Researcher: The target is Cysteine-rich protein H from Helicobacter pylori, possibly a single domain of it: MAEPNPEELFDQGKEILDFAVSGGGGAFRVDSLEAKKYYIQAKEYFEKACNLNYAKGCVSLGGLYEIW

The starting design is a 92-residue minibinder: DLAALVSNPKRLMRAYKVAKRRLSSNQFKNFVKGIIEIVIEEARKRGKKVSKNILREFDKFYNEIVDLAEKGDFRKLDEKFKEFVKFISKVL

Co-folded model of the target and the binder:
Amino acid sequence: MAEPNPEELFDQGKEILDFAVSGGGGAFRVDSLEAKKYYIQAKEYFEKACNLNYAKGCVSLGGLYEIW
Amino acid sequence: DLAALVSNPKRLMRAYKVAKRRLSSNQFKNFVKGIIEIVIEEARKRGKKVSKNILREFDKFYNEIVDLAEKGDFRKLDEKFKEFVKFISKVL
Repeated sequence: MAEPNPEELFDQGKEILDFAVSGGGGAFRVDSLEAKKYYIQAKEYFEKACNLNYAKGCVSLGGLYEIW
Repeated sequence: DLAALVSNPKRLMRAYKVAKRRLSSNQFKNFVKGIIEIVIEEARKRGKKVSKNILREFDKFYNEIVDLAEKGDFRKLDEKFKEFVKFISKVL
């Protein structure tokens, strides 16, 4: 199976993070266990992108501070 | 939104403190590099001129910040990163 390139990994992480901070469009609270699961998934994608030297992935990884 | 992050000095300092604590050396270098890339992109979107002098200053900040982080001089690193954040605010 082909691994996504770092830009795709970053884009996926961003999509998940946007979903989490919106509370799934109101489906869950932003401080809930559900939101936390999405934040962890987003973190994992940003970490993979960052480890492939995609600089924006590293910025996003650091920027999760306000949520985490 | 990464543009919002780099435009807010307090948020950027908080992200830096997380990055300093949690990222590996290589990840931290890319964190600083990524901030520079995002700032340049945002400045151009706002119609600001990103001169050769501004690019030179970013290169100096990158090199100085990375050097201080590798030396473990966290007091000077914090001071230099604050200067970097102030410079970003002038560019944007």

Where does it sit?

Modeller: On a mostly helical site. Binder helix 1 meets target Phe10 and Val59, helix 2 meets target Tyr65 and Glu66, and helix 3 runs along target Cys50 to Val59. All structures and binding effects here are computed estimates, untested by experiment.

Researcher: If Arg22→Gln/Leu23→Arg/Phe31→Met/Glu41→Phe were made in the binder, would it be stronger or weaker? Arg22 has no steady partner, loop residue Leu23 touches target Leu61, and on helix 3, Phe31 covers target Cys58 and Val59 while Glu41 pairs with target Lys56.

Modeller: Much weaker, by prediction. No reliable pose emerges, so I can only infer that losing nonpolar packing and a salt bridge hurts.

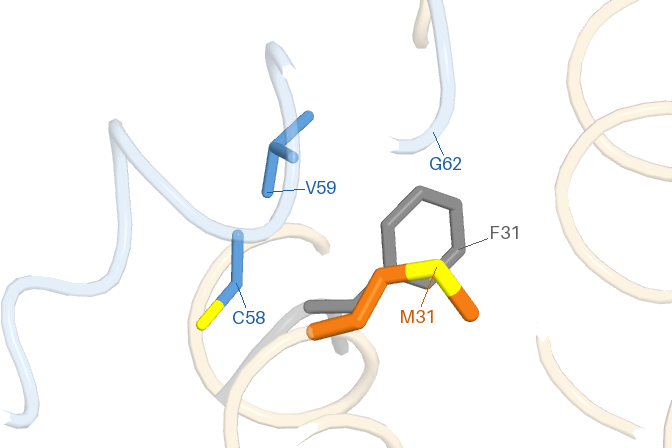
Phe31→Met near target Cys58, Val59 and Gly62, with the old side chain gray, the new orange and target residues blue. These views use one predicted model apiece and draw its polar contacts as dashes; the description keeps to bonds found in a majority of the models.

Researcher: Where does Arg14→Val/Phe31→Leu/Glu37→Tyr/Ile38→Glu stand against the incumbent, our best design so far? Besides changing Phe31, it replaces Arg14, salt-bridged to target Glu66; Glu37, grazing target Ala55; and Ile38, against target Lys56 and Val59.

Modeller: Far behind in the prediction, without a dependable pose. Putting a charge against nonpolar target Val59 may contribute.

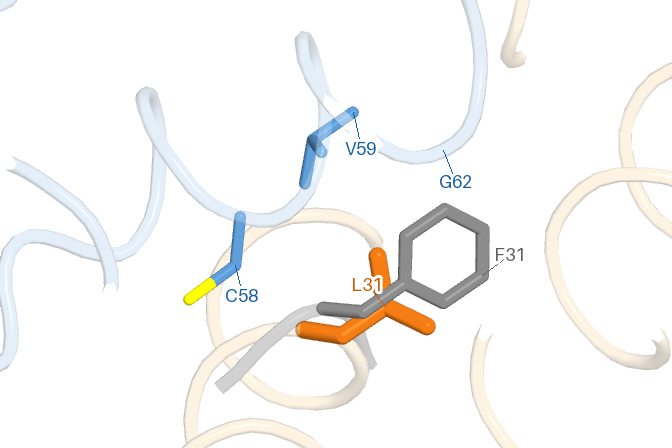
Phe31→Leu near target Cys58, Val59 and Gly62.

Researcher: True or false: Lys20→Val/Leu23→Phe/Lys33→Gln weakens binding. Lys20 has no steady partner, Leu23 touches target Leu61, and Lys33 grazes target Ala55.

Modeller: False; predicted binding barely shifts, and the incumbent stays. Phe23 still meets target Leu61, suggesting that another large hydrophobic residue fits there.

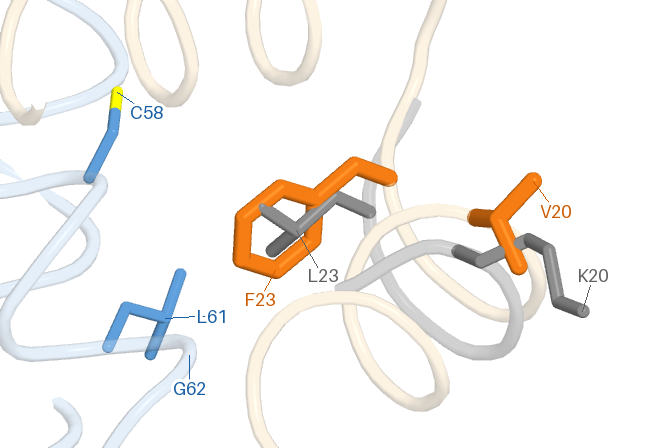
Leu23→Phe/Lys20→Val with target Cys58, Leu61 and Gly62.

Researcher: Does Ala15→Val/Lys29→Arg/Ser89→Gln give the target a stronger partner? Only Ala15, on helix 2, reaches it, brushing target Gly62 and Gly63.

Modeller: Yes, a stronger predicted partner, and it becomes the incumbent. Val15 nestles against target Gly62, Gly63 and Glu66, while binder Leu23 gains target Tyr65 and binder Lys33 settles on target Ala55. Glycines lack side chains, so valine plausibly fills the space they leave, though its effect isn't isolated.

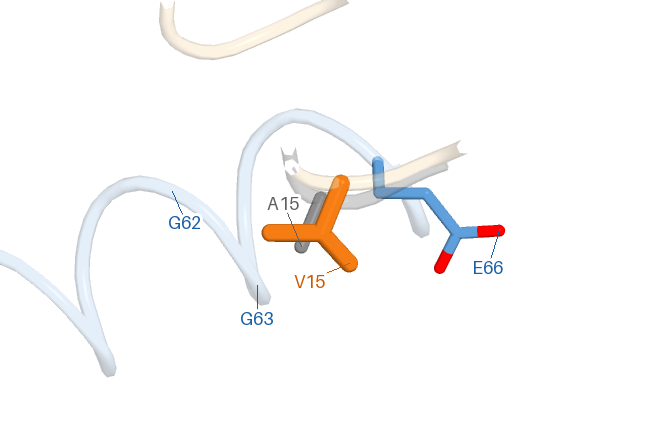
Ala15→Val near target Gly62, Gly63 and Glu66.

Researcher: Would Val15→Leu/Val18→Ile/Arg22→Lys be stronger or weaker? Along helix 2, Val15 covers those glycines, Val18 meets target Tyr65 and Glu66, and Arg22 now rests on target Tyr65.

Modeller: Weaker, as modelled. Leu15 keeps only target Gly62, Ile18 loses target Tyr65, and binder Arg11 loses its salt bridge to target Glu66. The larger side chains may fit poorly here.

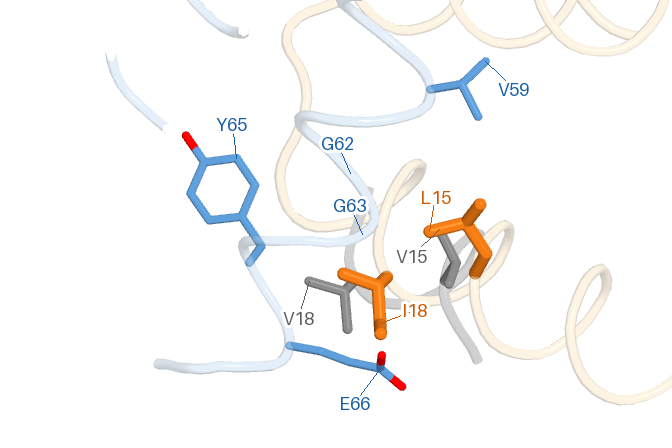
Val15→Leu/Val18→Ile with target Gly62, Gly63, Tyr65 and Glu66.

Researcher: Where does Asp1→Ser/Val18→Ala/Lys60→Arg/Asp67→Ser stand? Only Val18 has steady contacts, with target Tyr65 and Glu66.

Modeller: Ahead in predicted binding, so all four mutations carry forward. Ala18 keeps both neighbours, although binder Arg11 loses its salt bridge. A smaller residue may let helix 2 sit more comfortably, but the other mutations could contribute.

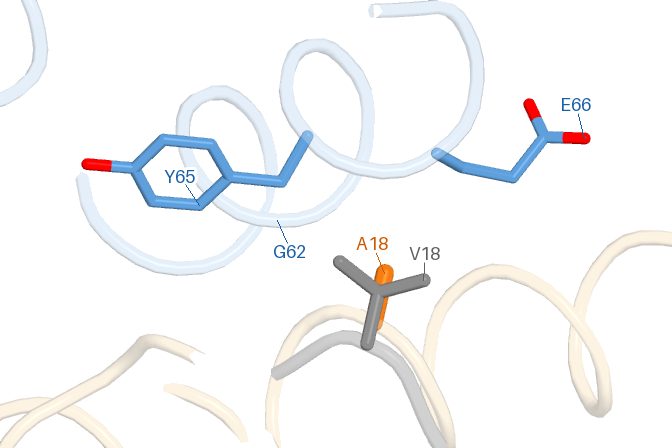
Val18→Ala near target Gly62, Tyr65 and Glu66.

Researcher: True or false: Leu2→Ser/Arg21→Val/Arg22→Val/Gln27→Phe weakens binding. Leu2, on helix 1, touches target Phe10, Lys56 and Val59. Arg21 grazes target Tyr65 and Arg22 rests on it. Gln27 touches target Cys50 and hydrogen-bonds to target Asn51.

Modeller: True, it is predicted to be much weaker. Ser2 gives up leucine's packing, and Phe27 gains nonpolar contacts but loses the hydrogen bond. Binder Leu23 also leaves target Leu61 and Tyr65. The losses probably outweigh the gains.

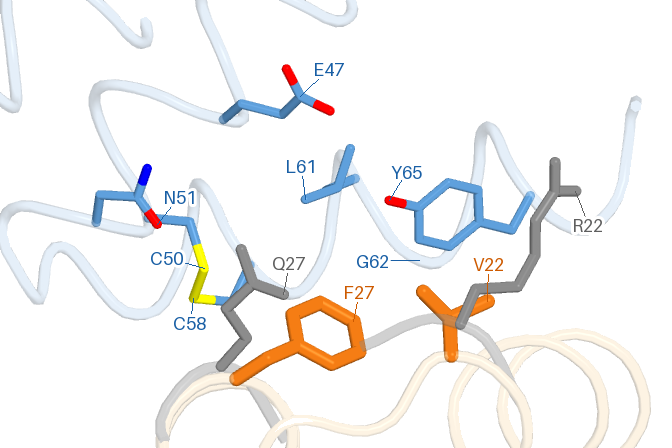
Gln27→Phe/Arg22→Val with target Cys50, Asn51, Cys58, Leu61 and Tyr65.

Researcher: Does Ala18→Glu/Gln27→Arg/Glu41→Met make a stronger partner? Ala18 lies against target Tyr65 and Glu66, Gln27 bonds to target Asn51, and Glu41 pairs with target Lys56.

Modeller: No, a far weaker one in the prediction. Arg27 keeps the hydrogen bond, but Met41 cannot form the salt bridge, and Glu18 puts a negative charge beside target Glu66. Either could hurt.

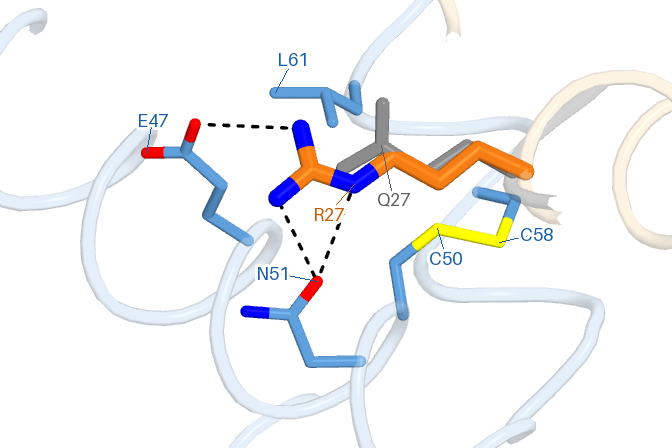
Gln27→Arg near target Glu47, Cys50 and Asn51.

Researcher: Stronger or weaker with Leu2→Glu/Arg14→Gln/Phe31→Leu/Gly34→Asp? Leu2 and Phe31 both touch target Val59, Arg14 pairs with target Glu66, and Gly34 skims target Ala55, Lys56 and Val59.

Modeller: Much weaker, as computed, with no trustworthy pose. Carboxylates are costly to bury, which may matter around target Val59.

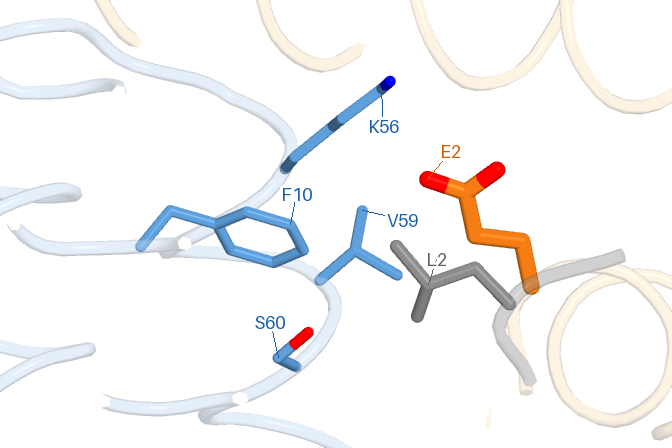
Leu2→Glu near target Phe10, Lys56 and Val59.

Researcher: Where does Leu2→Ile/Leu5→Pro/Arg11→Leu/Ala19→Val stand? Leu2 sits against target Phe10, Lys56 and Val59; the others lightly touch target Val59, Glu66 and Gly62, respectively.

Modeller: Behind the incumbent, by prediction. Val19 meets target Gly62 and Tyr65, but Ile2 trades its usual partners for target Leu17, and Pro5 makes no steady contact. Proline may disturb helix 1.

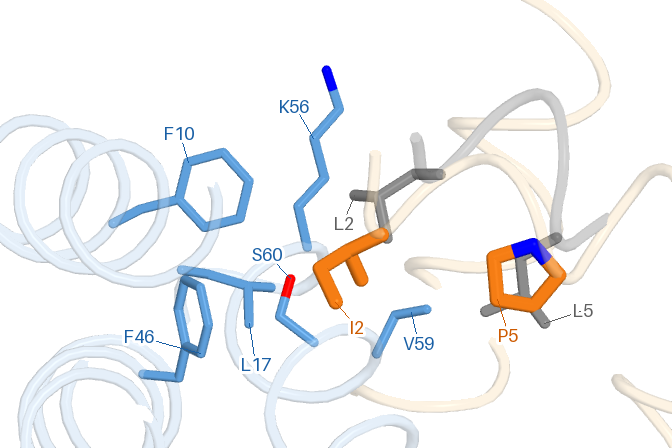
Leu2→Ile/Leu5→Pro with target Phe10, Leu17, Lys56 and Val59.

Researcher: True or false: Ala19→Val/Arg22→Lys/Phe31→Lys/Glu37→Phe weakens binding. Ala19 and Glu37 graze target Gly62 and Ala55, respectively; Arg22 meets target Tyr65, and Phe31 covers target Cys58 and Val59.

Modeller: True, predicted binding falls sharply, and the pose is uncertain. A charged lysine probably suits that nonpolar patch poorly.

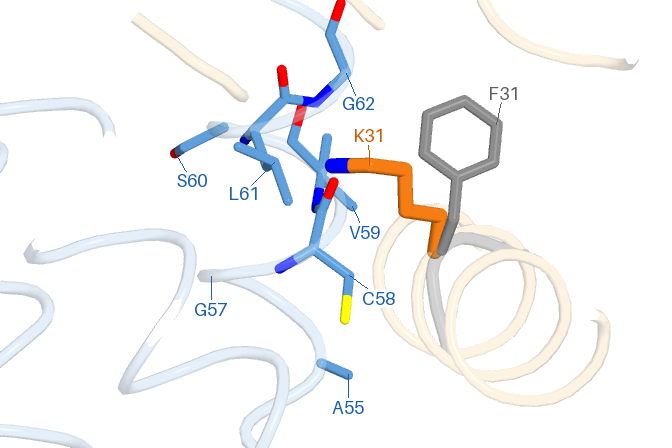
Phe31→Lys, overlaid on the earlier design's pose, near target Cys58 and Val59.

Researcher: Does Val15→Thr/Ala18→Tyr/Ile38→Tyr make a stronger partner? Val15 covers target Gly62, Gly63 and Glu66, Ala18 meets target Tyr65 and Glu66, and Ile38 meets target Lys56 and Val59.

Modeller: No, a much weaker one, as modelled. Thr15 hydrogen-bonds to target Glu66 but loses target Gly63. Both tyrosines keep their partners, yet binder Leu2 loses target Lys56 and binder Ile35 loses target Val59, suggesting that the rings push neighbours away.

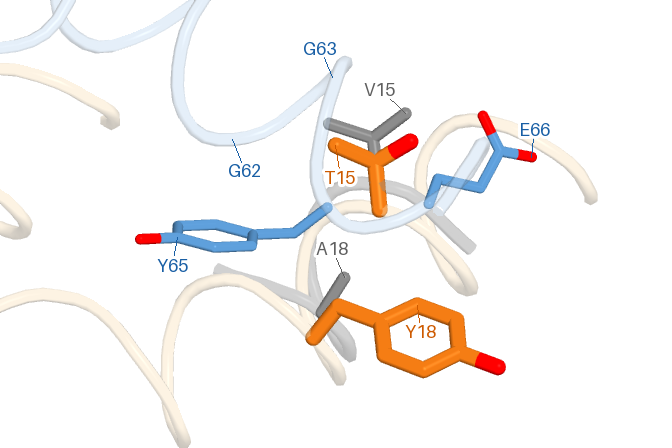
Val15→Thr/Ala18→Tyr with target Gly62, Gly63, Tyr65 and Glu66.

Researcher: Would Ala18→Val/Leu23→Thr/Lys33→Arg be stronger or weaker? Ala18 touches target Tyr65 and Glu66, Leu23 spans target Leu61 and Tyr65, and Lys33 rests on target Ala55.

Modeller: Much weaker, by prediction. Arg33 hydrogen-bonds to the backbone of target Asn53, but Val18 loses target Glu66 and Thr23 only grazes target Tyr65. Threonine seems too short and polar to replace leucine.

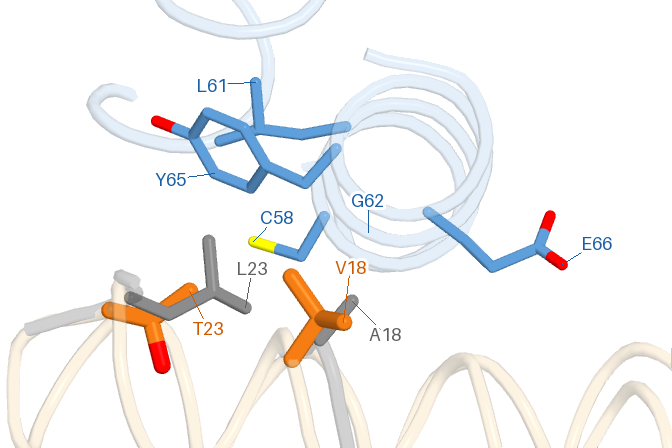
Ala18→Val/Leu23→Thr with target Leu61, Tyr65 and Glu66.

Researcher: Where does Leu2→Arg/Arg11→Met/Arg14→Gln/Asn26→Gly stand? Leu2 meets target Phe10, Lys56 and Val59; Arg11 grazes target Glu66, which Arg14 pairs with; Asn26 hydrogen-bonds to target Asn53.

Modeller: Far behind in computed binding. Arg2 keeps only target Phe10, Gln14 touches target Glu66 without a salt bridge, and Gly26 loses the hydrogen bond. These scattered losses probably add up.

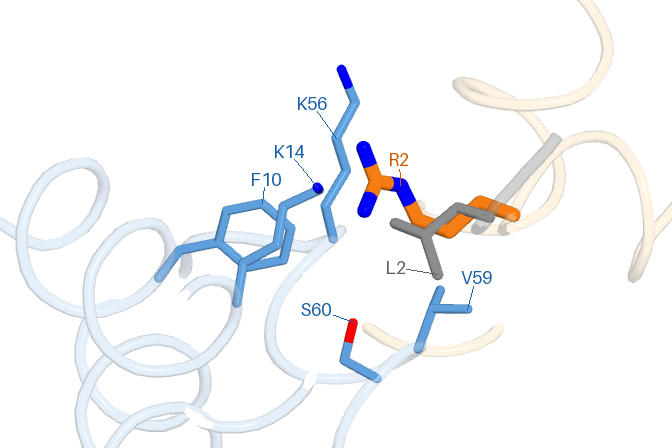
Leu2→Arg near target Phe10, Lys14, Lys56 and Val59.

Researcher: True or false: Arg11→Val/Gln27→Glu/Gly34→Pro/Glu41→Pro weakens binding. Arg11 and Gly34 only skim the target, Gln27 bonds to target Asn51, and Glu41 pairs with target Lys56.

Modeller: True, it is expected to be far weaker, with no reliable pose. Proline lacks a backbone hydrogen-bond donor, so two of them may disrupt helix 3.

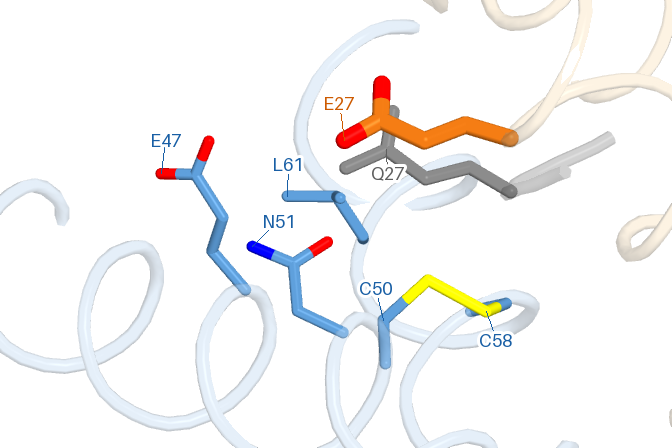
Gln27→Glu, overlaid on the earlier design's pose, near target Glu47, Cys50 and Asn51.

Researcher: Does Ala18→Leu/Arg22→Ile/Phe31→Ile make a stronger partner? Ala18 and Arg22 both meet target Tyr65, and Phe31 covers target Cys58 and Val59.

Modeller: No, a far weaker predicted partner, whose placement is uncertain. All the replacements are hydrophobic, so shape presumably matters too.

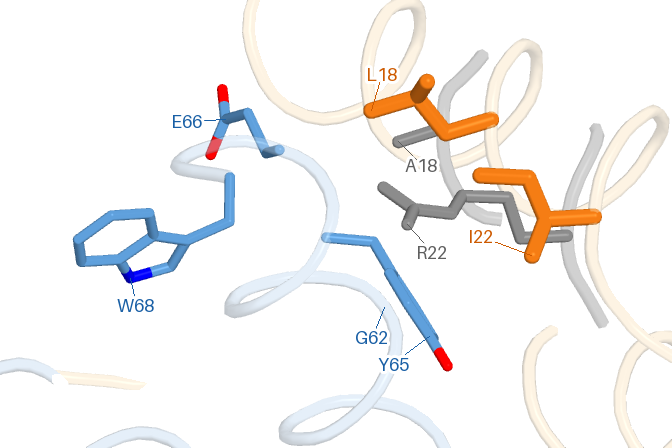
Ala18→Leu/Arg22→Ile with target Tyr65, Glu66 and Trp68.

Researcher: Stronger or weaker with Leu2→Arg/Ala18→Asp/Phe31→Leu? Leu2 meets target Phe10, Lys56 and Val59, Ala18 meets target Tyr65 and Glu66, and Phe31 sits as before.

Modeller: Much weaker in the model. Leu31 keeps its partners, but Arg2 lies close to positive target Lys56, and Asp18 scarcely reaches target Tyr65 and negative Glu66. Repulsion is plausible at both places.

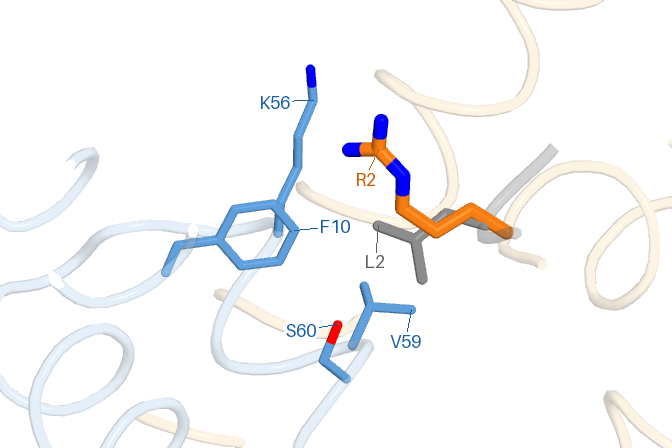
Leu2→Arg near target Phe10, Lys56 and Val59.

Researcher: Where does Arg14→Asn/Gln27→Arg/Ile38→Val stand? Arg14 pairs with target Glu66, Gln27 bonds to target Asn51, and Ile38 touches target Lys56 and Val59.

Modeller: Behind the incumbent, as predicted. Arg27 preserves its contacts, while Asn14 loses the salt bridge and the shorter Val38 loses target Val59, making those the likelier causes.

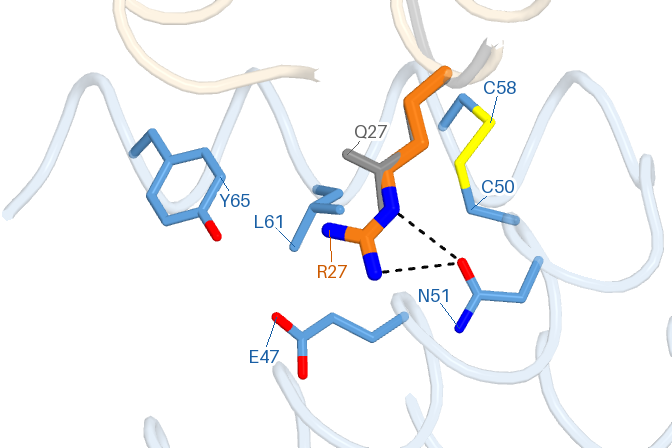
Gln27→Arg near target Glu47, Cys50 and Asn51.

Researcher: True or false: Arg14→Phe/Ala18→Met/Glu37→Lys weakens binding. Arg14 pairs with target Glu66, Ala18 meets target Tyr65 and Glu66, and Glu37 grazes target Ala55.

Modeller: True, predicted binding is far weaker. Phe14 cannot form the salt bridge, Met18 loses target Glu66, and Lys37 lies against like-charged target Lys56. Binder Arg11 regains its bridge to target Glu66, apparently without compensating.

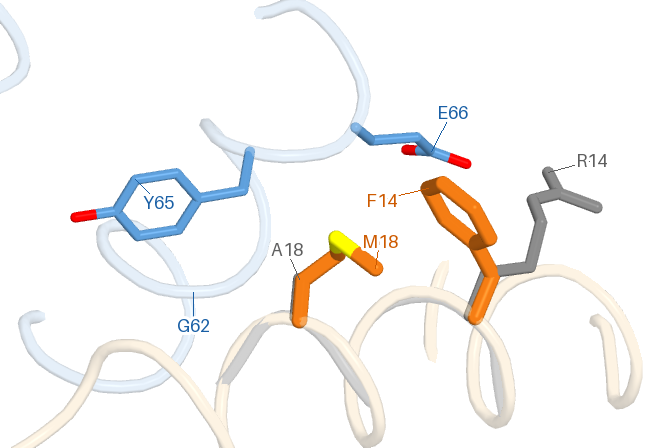
Ala18→Met/Arg14→Phe with target Gly62, Tyr65 and Glu66.

Researcher: Which design is best overall?

Modeller: The one combining Ala15→Val/Lys29→Arg/Ser89→Gln with Asp1→Ser/Val18→Ala/Lys60→Arg/Asp67→Ser. It is predicted to bind far better than the start, with a confidently modelled interface.

Its sequence is: SLAALVSNPKRLMRVYKAAKRRLSSNQFRNFVKGIIEIVIEEARKRGKKVSKNILREFDRFYNEIVSLAEKGDFRKLDEKFKEFVKFIQKVL

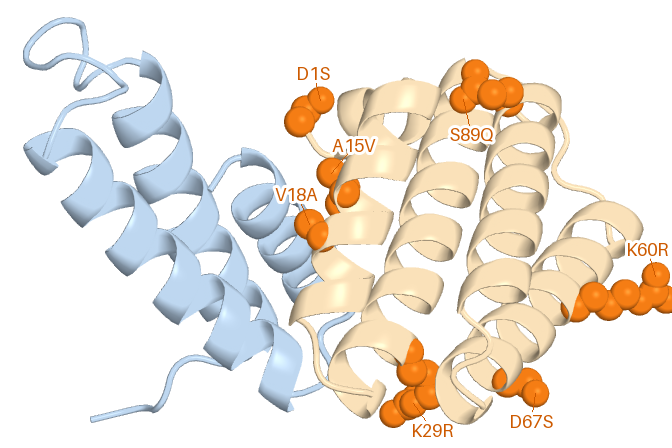
The final complex, with the target pale blue, the binder pale orange and side chains that differ from the start as orange spheres.

Researcher: What does this target want from a binder?

Modeller: Mutations come in groups here, so individual preferences are inferences. The predictions favor nonpolar cover around target Val59 from binder Leu2, Phe31, Ile35 and Ile38, and leucine or phenylalanine at binder position 23 against target Leu61. On helix 2, they favor compact residues: Val15 over the target's glycines and Ala18 beside target Tyr65 and Glu66.

Around that core, they favor salt bridges from binder Arg14 to target Glu66 and from binder Glu41 to target Lys56, plus hydrogen bonds from binder Asn26 and Asn30 to target Asn53 and from binder Gln27 to target Asn51. The bridge from binder Arg11 appears dispensable.

In the binder, they disfavor replacing Phe31 or Leu2, enlarging Ala18, adding prolines to contacting helices, and placing charges against nonpolar patches or like charges on the target.